# Nanobody variants against a bacterial Crp/FNR family regulator

A loop glycine, with no side chain to cover its backbone, marks the site where this nanobody is modelled on a bacterial Crp/FNR family transcriptional regulator. All structures and outcomes here are computed predictions, untested by experiment.

Target sequence: MMLLGTMTAEQRVAAFLLNLSTRLKARGYSSAEFVLRMTREEIGSYLGLKLETVSRMFSKLQKAGVVDARSKDIRILDQAGLERV

Starting nanobody: EVQLLESGGGEVQPGGSLRLSCAASGFTLSSTAMSWYRQAPGKQREWVSVINDAGRTSYAESVKGRFTISRDNAKNTLYLQMSSLRAEDTAVYYCARRAPRSSISWEDSWGQGTLVTVKP

Structure prediction before any mutation:
Amino acid sequence: MMLLGTMTAEQRVAAFLLNLSTRLKARGYSSAEFVLRMTREEIGSYLGLKLETVSRMFSKLQKAGVVDARSKDIRILDQAGLERV
Amino acid sequence: EVQLLESGGGEVQPGGSLRLSCAASGFTLSSTAMSWYRQAPGKQREWVSVINDAGRTSYAESVKGRFTISRDNAKNTLYLQMSSLRAEDTAVYYCARRAPRSSISWEDSWGQGTLVTVKP
């Protein structure tokens, strides 16, 4: 069970992306490049975060060179870095 | 002592090209993520691009397809190749180092900047 209540906003967003990547890989899709089916607001509702917080976390991950995020298009640039969040 | 020194700025016509350089000393440039930022007159500093330690890159939407970040590890130098320049690209450009051991961090070192002016 993922303990979202003990995780920072950065960790929640990172865990969300890693979980999705793992599920896509298990189904034979790319684990490193994929399209999100959720808006930033929907992701926020799922993770217990405000829209603005989710947007800031995607921006932080991008500026750190960990993900490349373009609207709903996600590319994981540093898998290990994402896991270490 | 960490030092970052930008160069290559200047005046250019719209549609022109420039290559900015950032000479790094006091650390190995490829050991961390390196970024370019810019600050236009009267505006807040804005992120432009990043290259991580593995050499993978990301760009702000406003420059994607026109700017290329790269590095030369032998010269310990970061580059920003700018093409198809527009008036809105006029800014002081800064290179920055991200903190080496933080997965989500902020820049811990900055250069003095180099001015790029795109004349109408």

Numbering is sequential along each chain and follows no antibody scheme. The glycine is target G65, and binder V50 and N52 rest against it. Each variant is built on the reference, the best design so far, and compared with it.

## A33Y

Binder A33, in CDR1, grazes target A64. Predicted affinity after A33Y stands far below that of the reference, here the starting design. No reliable pose emerges, which suggests that the ring is hard to accommodate where a methyl group fits.

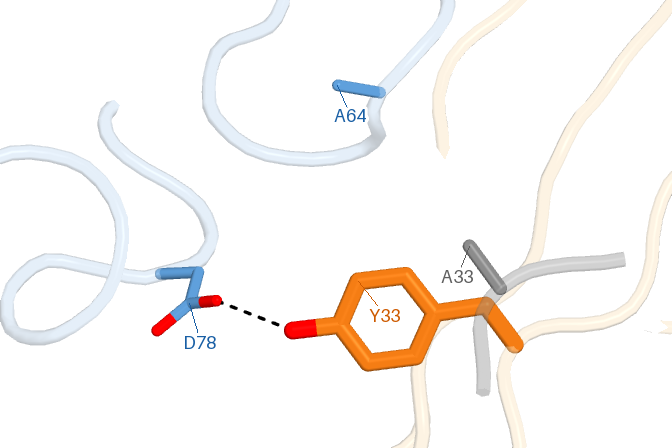
A33Y near target A64 and D78, with the old side chain gray, the new one orange and target residues blue. Each close-up shows one of several predicted models, with close polar atoms joined by dashes; only those that persist from model to model count as bonds in the text.

## T57I and R98Y

Binder T57 in CDR2 hydrogen-bonds through its backbone to target R75, while R98 in CDR3 lies against target K63 and A64. The predicted effect of T57I with R98Y is much weaker binding. The binder's placement becomes uncertain, and neither swap can be blamed alone.

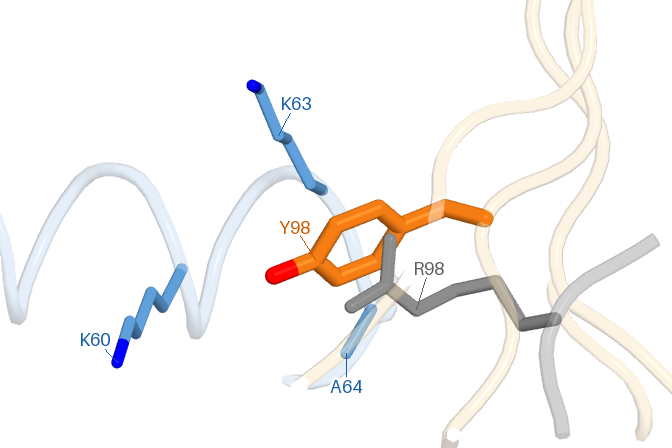
R98Y with target K60, K63 and A64.

## T57A and S58N

Next to T57 and its bond to target R75, binder S58 touches and hydrogen-bonds to D68 on a target strand. Following T57A and S58N, predicted binding is greatly reduced. The complex has no dependable geometry. Asparagine may crowd the strand, though losing threonine could also matter.

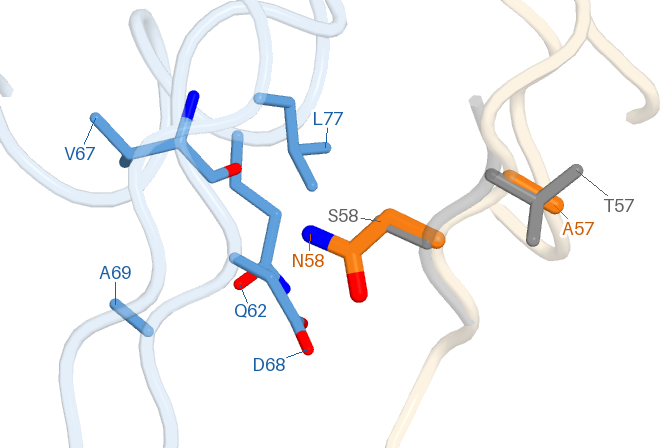
S58N and T57A laid onto the reference pose, near target Q62, D68 and L77.

## N52E

Binder N52, in CDR2, sits against target G65 and hydrogen-bonds to its backbone. In the N52E variant, the modelled hold on the target is far weaker. No clear pose is found, perhaps because glutamate is longer, cannot donate a side-chain hydrogen bond and brings negative charge near target D78.

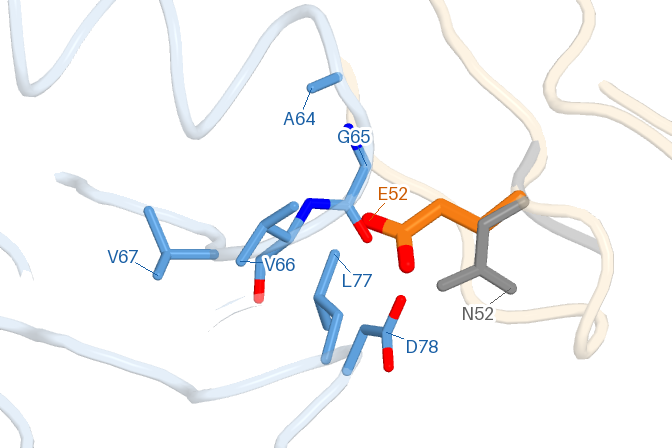
N52E laid onto the reference pose, near target G65, L77 and D78.

## A33Q and I104L

Binder A33 skims target A64, and I104 in CDR3 nestles among target E10, K60, L61 and V85. If A33Q and I104L are made, binding is expected to be much poorer. The new contacts cannot be trusted. Added bulk at 33, altered branching at 104, or both could be responsible.

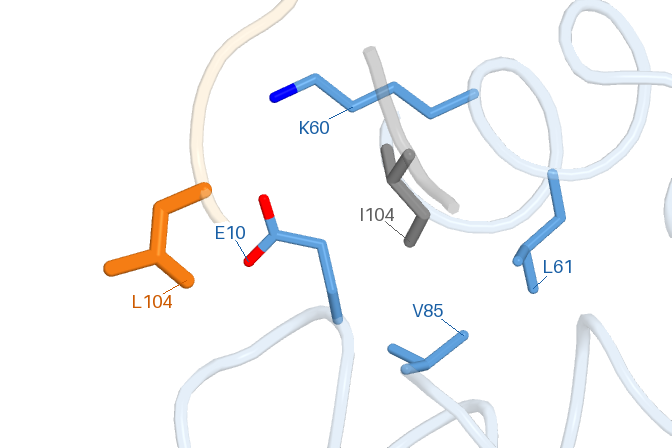
I104L laid onto the reference pose, with target E10, K60, L61 and V85.

## S58T

This swap adds a methyl group to the binder serine that bonds to target D68. Computed affinity after S58T falls far below that of the reference. The pose is unreliable even though a hydroxyl remains, so there may be too little room for a branched side chain.

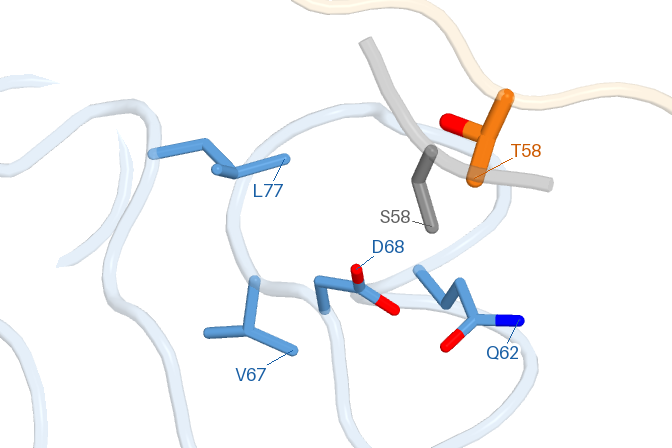
S58T with target Q62, V67, D68 and L77.

## A99S

Binder A99, in CDR3, makes no consistent contact with the target. The predicted effect of A99S is stronger binding, and this variant becomes the reference. Serine makes no consistent contact either, so the contacts do not explain the gain.

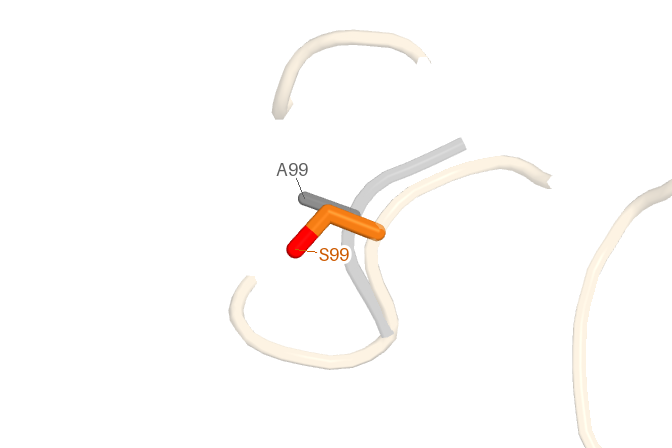
A99S, with no target residue close enough to draw.

## A33Y on the A99S background

With S99 in place, binder A33 still brushes target A64. Following A33Y, predicted binding is sharply reduced. The binder again lacks a convincing placement, consistent with limited space at this position.

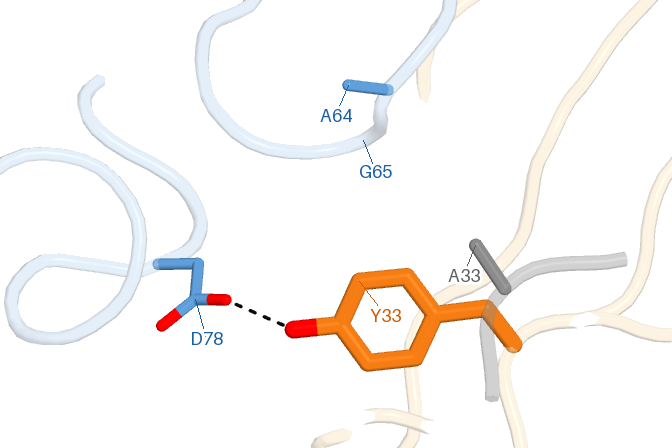
A33Y with target A64, G65 and D78.

## R56Q

Binder R56, in CDR2, lies along target L77 and hydrogen-bonds to its backbone. In the R56Q variant, the binder's hold is predicted to be much weaker. Glutamine still touches L77 but loses the bond, possibly because it lacks arginine's reach.

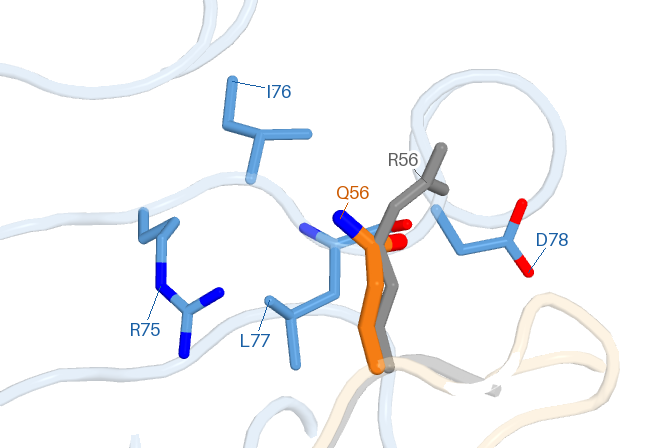
R56Q with target R75, I76, L77 and D78.

## A33Y and E107I

Binder A33 lightly meets target A64, while E107 in CDR3 has no lasting target partner. If A33Y and E107I are made, binding is expected to be far poorer.

Y33 hydrogen-bonds to target D78, and I107 finds no partner. Binder D53 no longer lies near the like charge of D78, but N52 loses its packing against target G65, and I104 against target V85. Tyrosine may gain its bond by displacing the binder.

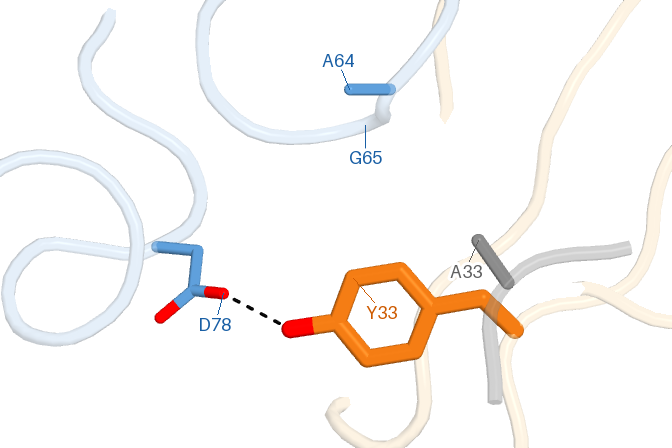
A33Y beside target A64, G65 and D78.

## D53T and E107I

Binder D53, in CDR2, holds a negative charge close to target D78, whereas E107 has no regular contact. Predicted affinity after D53T and E107I stands above that of the reference, and both swaps are carried forward.

Neither new residue steadily touches the target, but binder R98 gains a hydrogen bond to the backbone of target K63. Relief of repulsion between the aspartates is a plausible reason, although neither swap is tested alone.

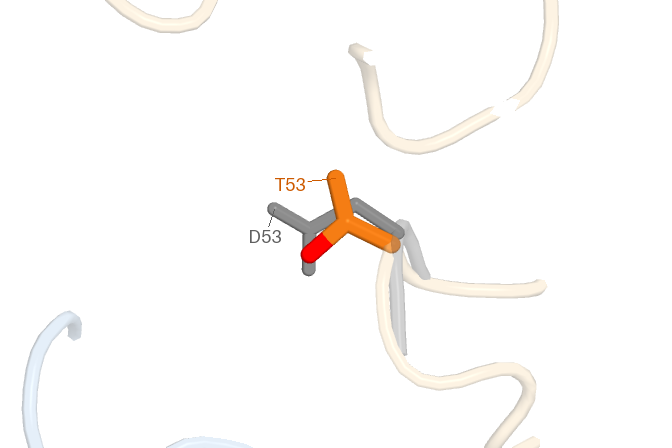
D53T, with no target residue near enough to show.

## A33Y on the D53T, A99S and E107I background

Binder A33 remains in faint contact with target A64. The expected effect of A33Y is that binding gets much weaker. No trustworthy pose results, so removing the two acidic side chains apparently does not help tyrosine fit.

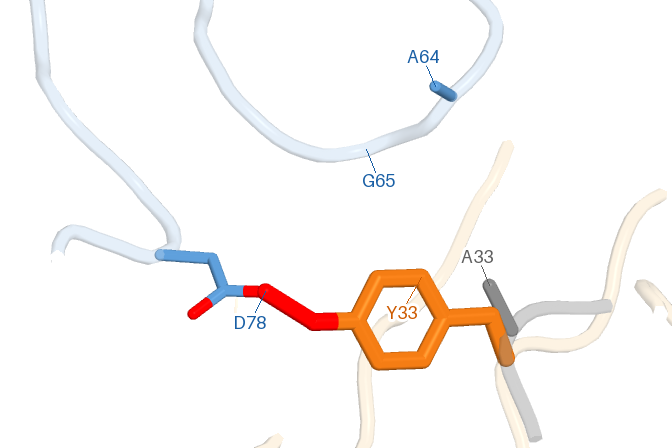
A33Y near target A64, G65 and D78.

## T32N

Binder T32, in CDR1, has no persistent target contact. Following T32N, predicted binding is essentially unaltered, and the reference keeps threonine. Asparagine also stays out of the interface, which may explain the tolerance.

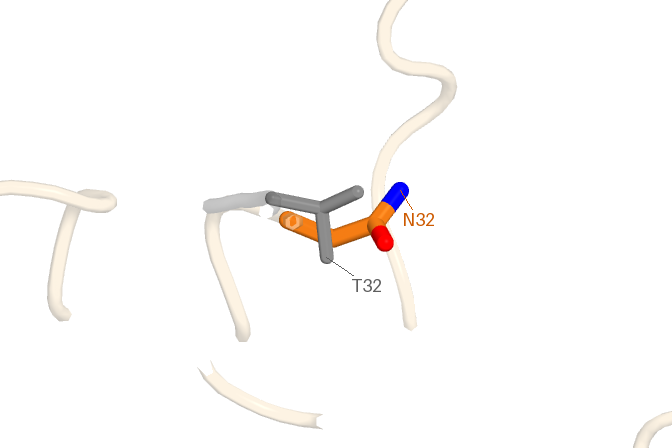
T32N, with no target residue within drawing range.

## T32N and A33Y

Of these CDR1 neighbours, only A33 reaches the target, just touching A64. In the variant with T32N and A33Y, the modelled hold is far weaker.

N32 stays unengaged, while Y33 presses on target G65 and D78 and hydrogen-bonds to the latter. Binder N52 loses its packing against G65. Binder R98 shifts its bond from the backbone of target K63 to that of A64 and nears the positive charge of target R84. The ring seems to disturb more than it adds.

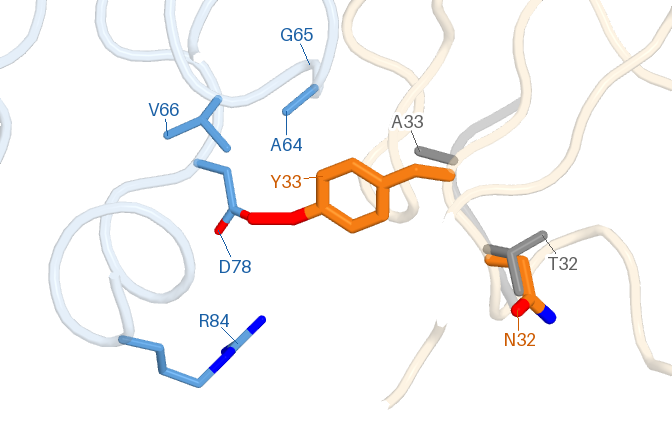
A33Y and T32N with target A64, G65, D78 and R84.

## W106S

Binder W106, in CDR3, has no stable contact with the target. If W106S is made, binding is expected to be better, and the swap joins the reference. Serine has no stable contact either, leaving the gain unexplained, though the smaller residue might let the loop settle differently.

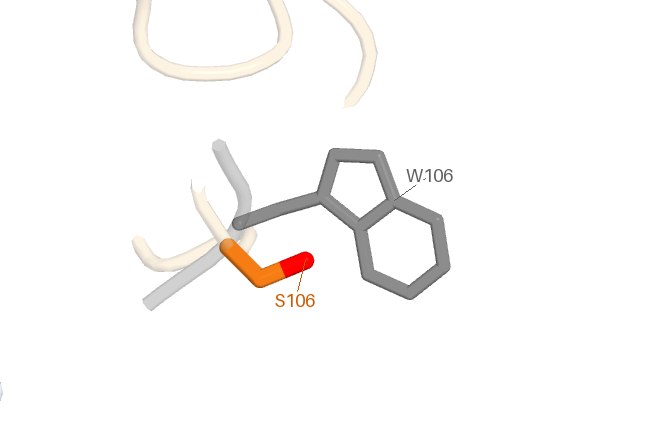
W106S, with no target residue close enough to appear.

## S58G

This swap removes the binder side chain that touches and bonds to target D68. Computed affinity after S58G stands below that of the reference. Glycine keeps neither interaction. Together with S58T, this suggests that the position needs both a hydroxyl and a compact shape.

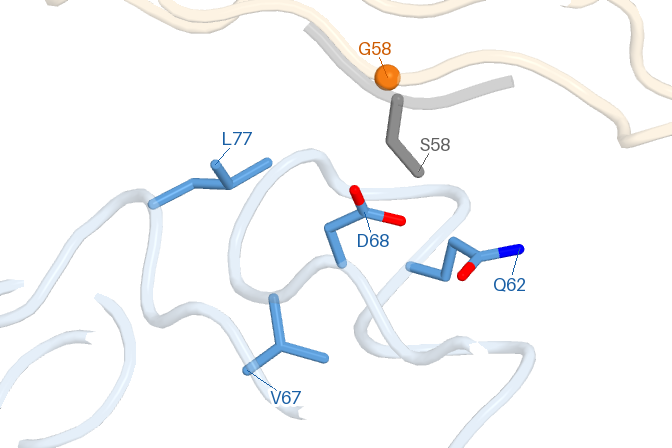
S58G with target Q62, V67, D68 and L77.

## R56Y and T57V

Binder R56 bonds to the backbone of target L77, and the backbone of T57 bonds to target R75. The predicted effect of R56Y with T57V is weaker binding. Y56 rests on L77 and V57 grazes it, but both hydrogen bonds disappear. Nonpolar contact probably cannot replace them, though each swap's share is unknown.

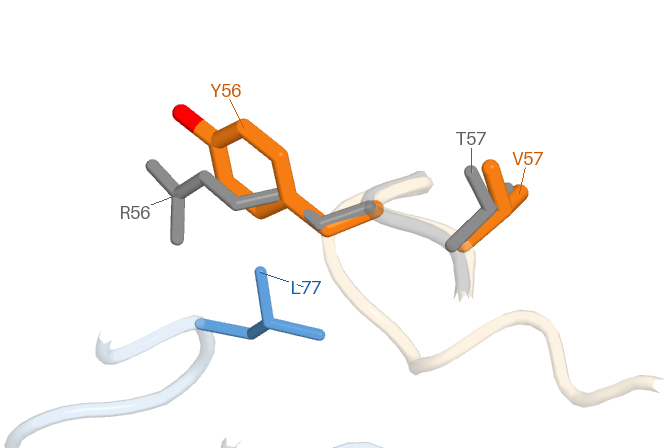
R56Y and T57V with target L77.

## The final design: D53T, A99S, W106S and E107I

The best design is the W106S variant, which also carries D53T, A99S and E107I. It is predicted to bind far better than the start, with a confidently modelled interface.

Final sequence: EVQLLESGGGEVQPGGSLRLSCAASGFTLSSTAMSWYRQAPGKQREWVSVINTAGRTSYAESVKGRFTISRDNAKNTLYLQMSSLRAEDTAVYYCARRSPRSSISSIDSWGQGTLVTVKP

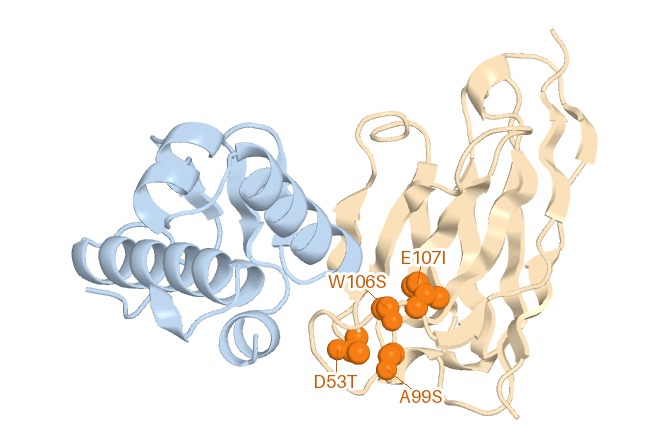
The final complex, with the target pale blue, the binder pale orange and side chains that differ from the start as orange spheres.

## What this target wants from a binder

The predictions favor hydrogen bonds to the target's backbone, especially from CDR2. The amide at binder N52 suits the backbone of target G65 and L77, and the long donor R56 also reaches L77. Binder T57 bonds through its own backbone to target R75, and the small hydroxyl of S58 suits target D68.

Nonpolar side chains surround these bonds: binder W47 against target Q62 and K63, V50 against G65, and I104 against E10 and V85. In CDR3, binder R98 and S103 bond to the backbone of target K63 and G81, respectively. None of these binder positions is varied alone, so their preferences are less certain.

The predictions favor keeping position 33 small and avoiding glutamate at 52, glutamine at 56, and either branching or glycine at 58. They also favor serine at 99 and 106 and the joint removal of negative charge at 53 and 107, even though none of those replacements steadily touches the target.